Antibody substitutions against a YdhG-like protein

The target is a YdhG-like domain-containing protein from an unclassified Candidatus Saccharibacteria organism, possibly a single domain of it: MHPLRPKVENIDEYLKLFPSDTQEKLEQIRTLIKESAPDTTETISYAIPCYKLGKKPVIYFAGYEKHVGIYPLPHNIDEAFEKELSSYVAGKGTLKFMLDQPLPIALIKKVILHKYAEAARNT

The starting binder is an antibody Fv: VH: EVQLVESGGGLVQPGGSLRLSCAASGYDLEFSEVNWVRQAPGKGLEWVGRIITIIGLTQYSGKFKGRFTISADTSKNTAYLQMNSLRAEDTAVYYCAREADDDTTALSVWGQGTLVTVSS VL: DIQMTQSPSSLSASVGDRVTITCRSSQSLTNSSGNNYLEWYQQKPGKAPKLLIYKGSTLQSGVPSRFSGSGSGTDFTLTISSLQPEDFATYYCFQTYLHPYTFGQGTKVEIK

Backbone model:
């Protein structure tokens, strides 16, 4: 089911659209991005949270009824990293993390660092 | 230059199907979104739906009851509107339009439109 | 769904007239931060719509300053301070606050 949500201007407003359990997981992801990619700025792009390095998007994330998502998949990763991600890959560009499970913090941080490096190389 | 170009309109019989294309240029559709808006002859504008390509999210006006499907092929930088079970009331010019990536969130770029005529 | 009602449906005016078009929504388009998710579009016959105003009152780049938008909540207004020959067109309001997004029925501005 696709979410139906009012338009928001920033991540604080976005978080308030969700139940507290979902807010907590979204806030964990937000915190990891701020810690791992400190030169990025937070915004809303296409109705979902986004962090940019200058004008370049680094990472998007969103809340859903039963999961949270991180977008897009990291590029140019080795087989070991690909295997770590494989159980979380959904569709063609999504990392999906179920709300009834703890977030894999170390793995998500690894994804953020990789995507931050991708954006920095393409300046 | 950012551009959108619709194609695929034409004459189709009631109950038929038609697939419209929206070719994007000057930007990467993977990191963007596309709206479909239609206008029946002599009538007002009607939002059909959109795709936010990076997350694969589609949203529709409920008026179409699942008869229309929006998709995208990022390798071709093209969005699609698949229309099935067409009715005379679906006769319209179909536009694609995008929200700007930045702070505006408004439909600042429009294609020229493609005419779909549903007639016996 | 949010219904959008424009008034008037049509009007006749002369060059130089002040023109006011209103748009009323069935529920508020103002979020908790005070941002208005209402846009105004101009459309001439045979052409795609053109964005004039977004967020209720912000003028799109390249749009003449004789166009202005005002209002909040459920009541919004587009004003053309001195109508020009190129302004004879149909005007639409559009809300992007909640899905599905919806247009007003349009206001046709004609030559008197």
């Amino acid at each position: 089911m696709h979410p139906l949500r009012p338009k928001v201007e920033n991540i604080d407003e976005y978080l308030k659209l969700f139940p507290s359990d979902t807010q907590e997981k979204l806030e964990q992801i937000r915190t990891l991005i701020k810690e791992s990619a400190p030169d990025t700025t937070e915004t809303i792009s296409y109705a979902i949270p986004c962090y940019k390095l200058g004008k370049k998007p680094v990472i998007y994330f969103a809340g859903y009824e039963k999961h949270v998502g991180i977008y897009p998949l990291p590029h140019n990763i080795d087989e070991a990293f690909e295997k770590e991600l494989s159980s979380y890959v959904a569709g063609k560009g999504t990392l999906k993390f179920m709300l009834d499970q703890p977030l894999p913090i170390a793995l998500i941080k690894k994804v953020i660092l990789h995507k931050y490096a991708e954006a920095a190389r393409n300046t | 230059e950012v551009q959108l170009v619709e194609s695929g309109g034409g004459l189709v019989q009631p109950g038929g199907s038609l697939r419209l294309s929206c070719a994007a240029s000057g930007y990467d559709l993977e990191f963007s979104e596309v709206n479909w808006v239609r206008q029946a002859p002599g009538k007002g504008l009607e939002w059909v739906g959109r795709i936010i390509t990076i997350i694969g999210l589609t949203q529709y006006s409920g008026k179409f009851k699942g008869r229309f499907t929006i998709s995208a092929d990022t390798s071709k930088n093209t969005a699609y509107l698949q229309m099935n079970s067409l009715r005379a009331e679906d006769t319209a010019v179909y536009y694609c339009a995008r929200e700007a990536d930045d702070d505006t969130t408004a439909l600042s770029v429009w294609g020229q439109g493609t005419l779909v005529t549903v007639s016996s | 769904d949010i219904q959008m009602t424009q008034s008037p449906s049509s009007l006749s005016a002369s060059v130089g007239d002040r023109v006011t078009i209103t748009c009323r929504s069935s529920q508020s388009l103002t979020n908790s931060s005070g941002n208005n998710y209402l846009e105004w579009y101009q459309q001439k016959p045979g052409k795609a719509p053109k964005l004039l105003i977004y967020k209720g009152s912000t003028l799109q780049s390249g749009v003449p300053s004789r166009f202005s938008g005002s209002g909040s909540g459920t009541d919004f207004t587009l004003t053309i301070s001195s109508l020009q020959p190129e302004d004879f067109a149909t005007y639409y309001c559009f809300q992007t606050y909640l899905h599905p997004y919806t247009f007003g029925q349009g206001t046709k501005v004609e030559i008197k």

Numbering is sequential along each chain. Binder residues are marked VH or VL, and unmarked residues are the target's. Every structure and outcome here is a computer prediction, with no experiment behind it.

The site has two parts. One is the N-terminal loop, from His2 to Asn10, with Glu13 and Lys16 on the adjoining helix. The other is largely aromatic, comprising Ile48, Pro57, Tyr60 and Tyr71 on strands and Tyr46, Tyr64 and Pro72 in loops. At the start, VL lies mainly along the first part, while the VH loops gather around Tyr46 and its neighbours.

The first candidate changes VH Ile52 to Trp and VL Tyr37 to Leu, and it is inferior to the starting design by the score. In that design, VH Ile52 rests against Tyr46, while VL Tyr37 lies against Lys7 and Glu9 and hydrogen-bonds to the latter. The candidate cannot be placed reliably on the target. The indole may be too bulky and leucine has no hydroxyl to offer, but either or both could be responsible.

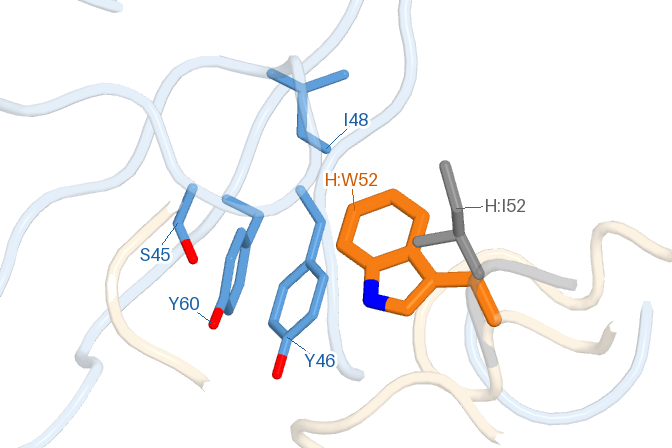
VH Ile52 to Trp near Ser45, Tyr46, Ile48 and Tyr60, with the old side chain gray, the new one orange and target residues blue. Throughout, dashed lines are the polar contacts of just the one model drawn; the text goes by what most predictions agree on, which may be fewer bonds.

Changing VH Thr58 to Tyr along with VL Leu98 to Tyr is predicted to be tolerated, with no real gain. VH Thr58 only grazes His2, and its replacement finds no lasting contact. VL Tyr98 keeps the leucine's contact with Pro6 and adds Leu4, while hydrogen bonds appear from VL Asn35 to Glu9 and from VL Tyr101 to Lys7. Why these additions bring no benefit is unclear. The starting design remains the running best.

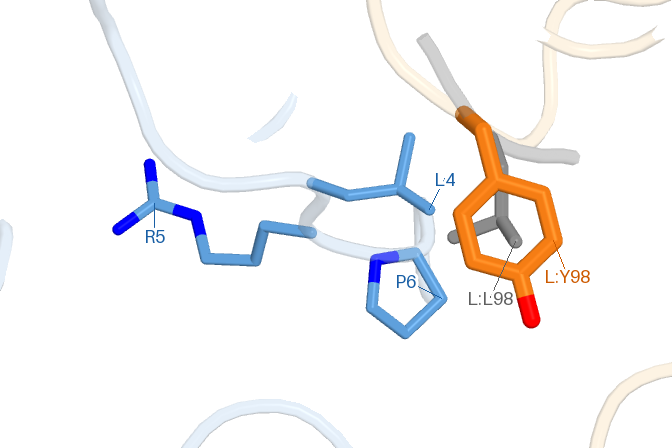
VL Leu98 to Tyr beside Leu4, Arg5 and Pro6.

With VH Arg98 to Pro, predicted affinity is essentially unchanged. The arginine, at the base of CDR-H3, just brushes Tyr46. Proline loses that touch, and VH Ser32 gains a backbone hydrogen bond to the same tyrosine. The arginine seems to contribute little directly, and the substitution is not kept.

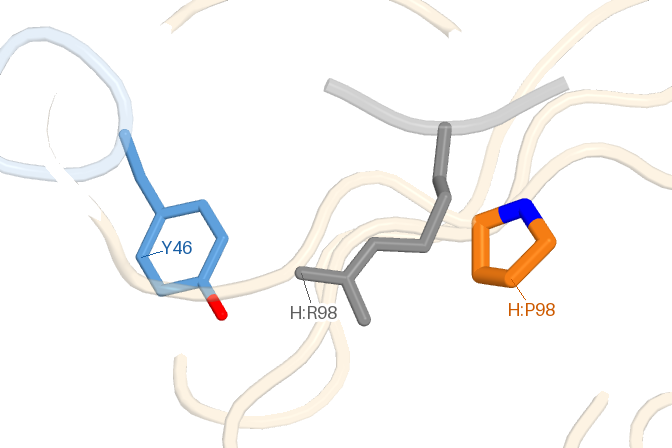
VH Arg98 to Pro, shown with Tyr46.

VH Ser32 to Pro is predicted to be damaging. The serine hydrogen-bonds to Tyr46, and without it the modelled binding position becomes uncertain. Proline has neither a hydroxyl nor a backbone NH, and it restricts the main chain, so it could both remove the bond and distort CDR-H1.

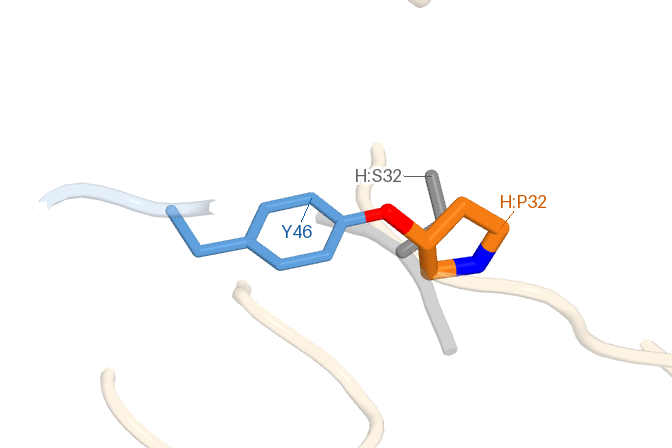
VH Ser32 to Pro, shown with Tyr46.

The next candidate pairs VL Ser32 to Leu with VL Thr96 to Asn, and predicted affinity rises. VL Ser32 has no persistent partner, whereas the leucine reaches just far enough to touch Glu13. In CDR-L3, the threonine's faint contact with Lys7 becomes a backbone hydrogen bond with VL Asn96. Both may help seat VL along the target, though their shares cannot be separated. This becomes the running best.

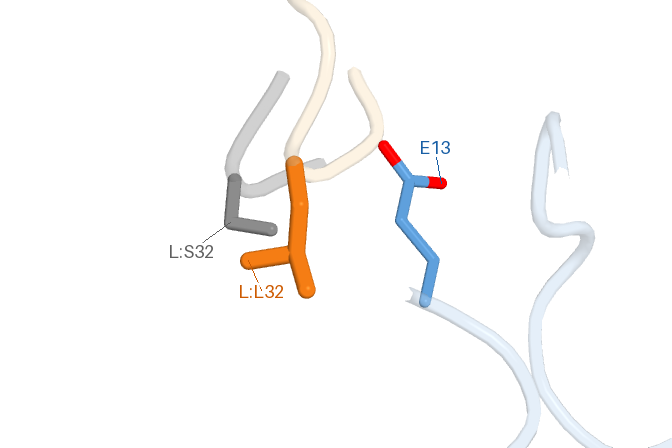
VL Ser32 to Leu beside Glu13.

Combining VL Tyr37 to Pro with VL Leu98 to Pro lowers predicted affinity. In the running best, the tyrosine lies against Lys7 and bonds to Glu9, and the leucine covers Arg5 and Pro6. Neither proline holds a contact, and the main-chain hydrogen bond between VL Tyr97 and Lys7 disappears too. A new bond from VH Glu30 to His75 apparently cannot make up for this looser hold on the N-terminal loop.

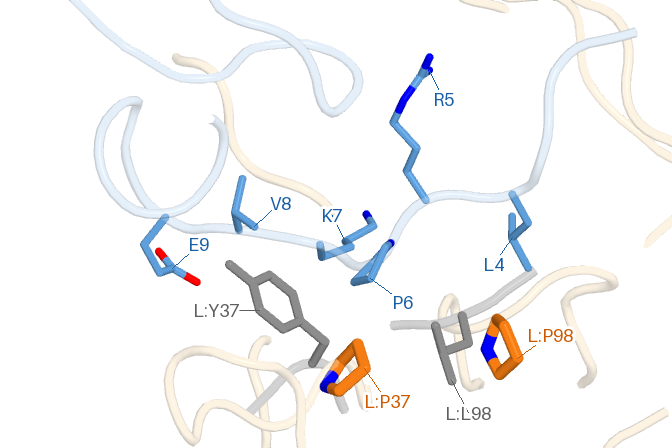
VL Tyr37 to Pro and VL Leu98 to Pro, with the target from Leu4 to Glu9.

VH Ile52 to Thr, made alone, is inferior by the score. The isoleucine's contact with Tyr46 gives way to a complex that cannot be modelled with confidence. Threonine keeps the beta branch but is smaller and more polar, which suggests that the Tyr46 ring needs a well-fitted hydrocarbon surface here.

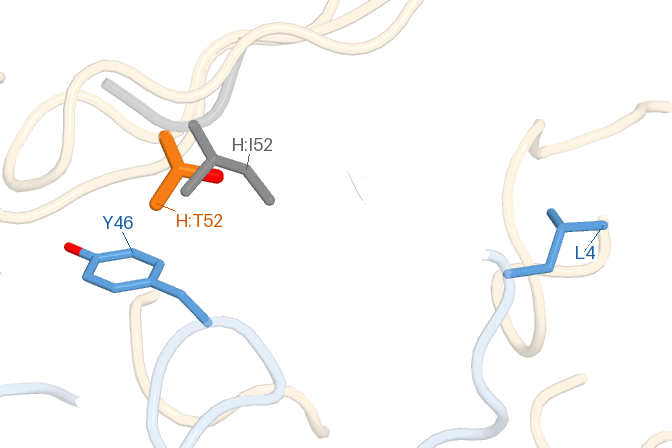
VH Ile52 to Thr near Leu4 and Tyr46.

When VH Glu33 to Trp is made together with VH Gln59 to Phe, predicted affinity falls sharply. The glutamate sits against Tyr46, and the glutamine has only a glancing contact with His2. No dependable arrangement emerges with the two aromatic rings in their place. Crowding around Tyr46 is plausible, but the phenylalanine may share the blame.

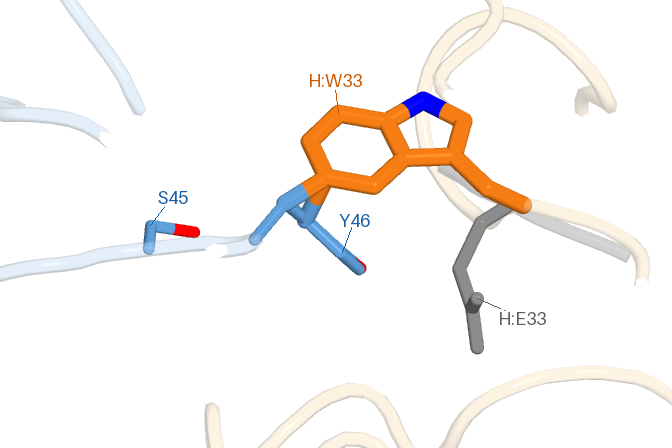
VH Glu33 to Trp near Ser45 and Tyr46.

VH Phe31 to Asp is predicted to be advantageous. The phenylalanine's link to Tyr46 is a backbone hydrogen bond, and the aspartate retains only a light touch, so local contacts do not explain the gain. Across the interface, VL Leu32 settles against Glu13 and VL Leu98 against Leu4. Perhaps removing the ring lets the whole Fv sit a little differently. This candidate takes over as the running best.

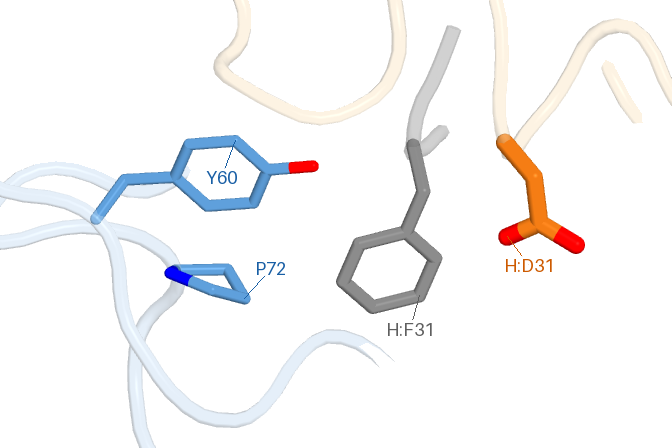
VH Phe31 to Asp, shown with Tyr60 and Pro72.

VH Asp103 to Gly is neutral by the score. It removes a salt bridge with Lys52, and the hydrogen bonds from VL Asn31 and VL Asn35 to Glu9 also go. The contacts do not show why this costs so little, although exposed charge pairs often add little net stability because water competes for them. The running best keeps its aspartate.

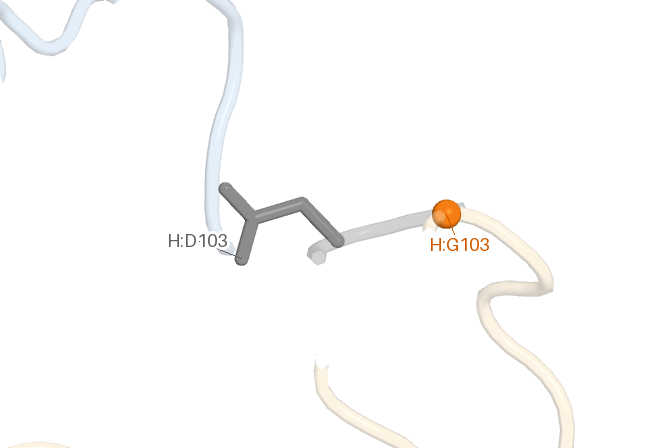
VH Asp103 to Gly, with the old binder laid onto the new pose and no target residue close enough to be drawn.

For VL Asn31 to Thr, predicted affinity is higher. Both side chains hydrogen-bond to Glu9, but threonine also nestles against it. VL Tyr37 closes on Glu9 as well, while the salt bridge from VL Lys55 is lost. A snug fit with hydrogen bonds thus appears to suit this glutamate at least as well as an opposing charge. The threonine is carried forward.

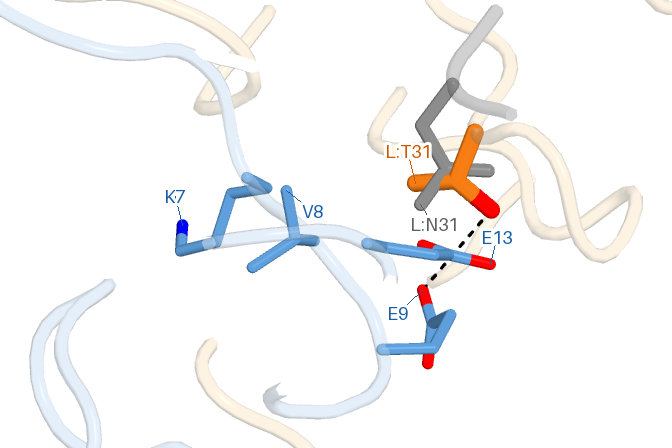
VL Asn31 to Thr among Lys7, Val8, Glu9 and Glu13.

A candidate with VH Ile55 to Leu and VL His99 to Pro is superior by the score. VH Ile55 contacts Tyr60 and Tyr71, and leucine, branching farther from the backbone, adds Tyr46 and Ile48. Nearby, VH Ile54 gains Pro57, and VH Leu57 gains His2 and Tyr71. Meanwhile VL Pro99 rests firmly on Leu4, which the histidine only skims. Better nonpolar contact is a likely explanation, though neither substitution is tested alone. Both enter the running best.

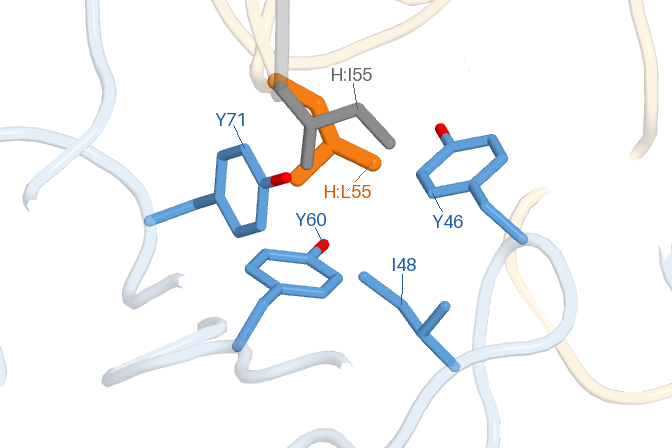
VH Ile55 to Leu among Tyr46, Ile48, Tyr60 and Tyr71.

With VH Ile52 to Tyr and VL Tyr37 to Gln, predicted affinity is much lower. VH Tyr52 still meets Tyr46 and also reaches His2, but VH Ile54 loses Pro57 and Tyr60, and VH Leu57 loses Tyr71. The larger ring may be levering CDR-H2 off the aromatic patch. VL Gln37 keeps the Lys7 contact and the Glu9 hydrogen bond, yet no longer lies snugly against Glu9. The loss cannot be assigned to one substitution, and a new bond from VH Gln59 to the Pro3 backbone does not offset it.

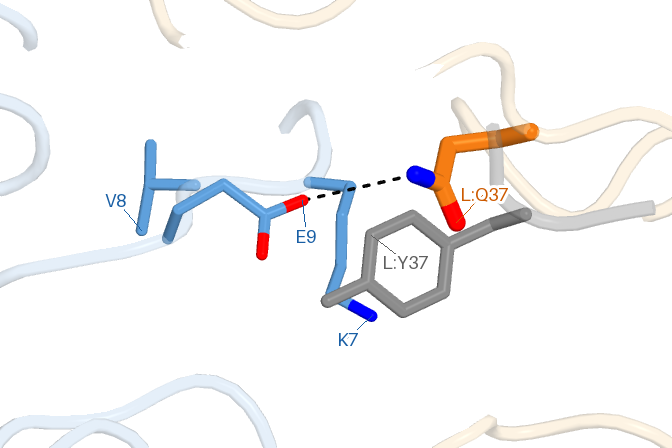
VL Tyr37 to Gln beside Lys7, Val8 and Glu9.

VL Leu98 to Ile leaves predicted affinity about level. Isoleucine keeps Pro6 but lets go of Arg5, while VH Asp102 gains a hydrogen bond to Ser45 and a salt bridge with Lys52. As with tyrosine at this position, covering Pro6 may be enough. The leucine stays.

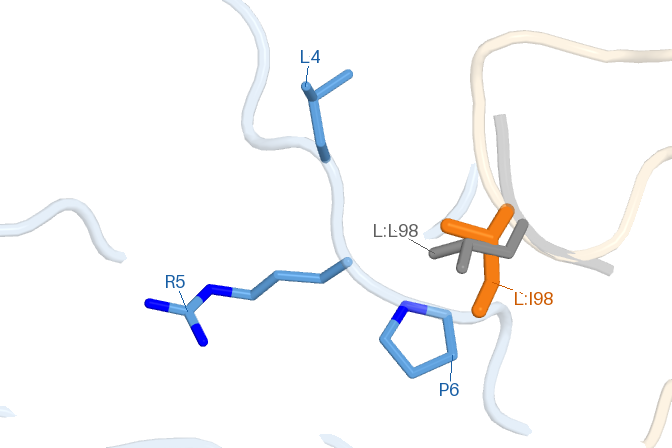
VL Leu98 to Ile beside Leu4, Arg5 and Pro6.

The best design overall carries VH Phe31 to Asp, VH Ile55 to Leu, VL Asn31 to Thr, VL Ser32 to Leu, VL Thr96 to Asn and VL His99 to Pro. It is far superior to the start by the score, and its interface is modelled with confidence.

Its sequence is: VH: EVQLVESGGGLVQPGGSLRLSCAASGYDLEDSEVNWVRQAPGKGLEWVGRIITILGLTQYSGKFKGRFTISADTSKNTAYLQMNSLRAEDTAVYYCAREADDDTTALSVWGQGTLVTVSS VL: DIQMTQSPSSLSASVGDRVTITCRSSQSLTTLSGNNYLEWYQQKPGKAPKLLIYKGSTLQSGVPSRFSGSGSGTDFTLTISSLQPEDFATYYCFQNYLPPYTFGQGTKVEIK

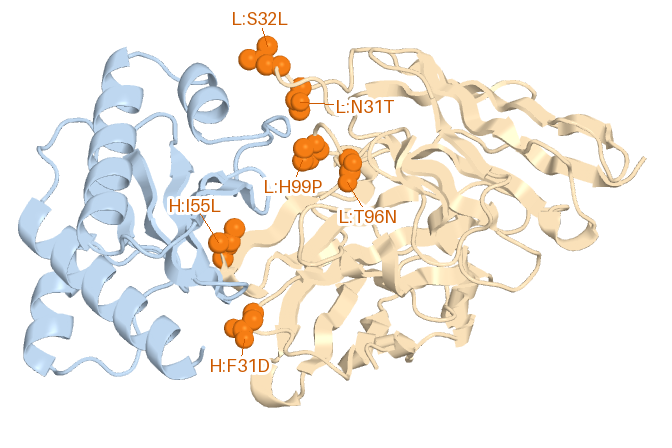
The whole final complex, with the target pale blue, the binder pale orange and the side chains that differ from the start as orange spheres.

On the aromatic patch, the predictions favor medium-sized aliphatic side chains: VH Ile52 against Tyr46, with VH Ile54, VH Leu55 and VH Leu57 spreading over Ile48, Pro57, Tyr60 and Tyr71. VH Ser32 and VH Glu33 are best left in place near Tyr46, while VH position 31 does better with aspartate than phenylalanine.

Along the N-terminal loop, they favor nonpolar cover for Leu4 and Pro6 from VL Pro99 and VL Leu98, and backbone hydrogen bonds to Lys7 from VL Asn96 and VL Tyr97. Glu9 is best surrounded by close-fitting neutral donors, namely VL Thr31, VL Asn35 and VL Tyr37, with VL Leu32 and VL Ser33 meeting Glu13. The salt bridges from VH Asp103 and VL Lys55 look dispensable.

The predictions argue against a small polar residue at VH position 52 and against proline at VH position 32. Less certainly, since these changes only come in pairs, they disfavor large rings at VH positions 33, 52 and 59, proline at VL position 98, and replacing VL Tyr37.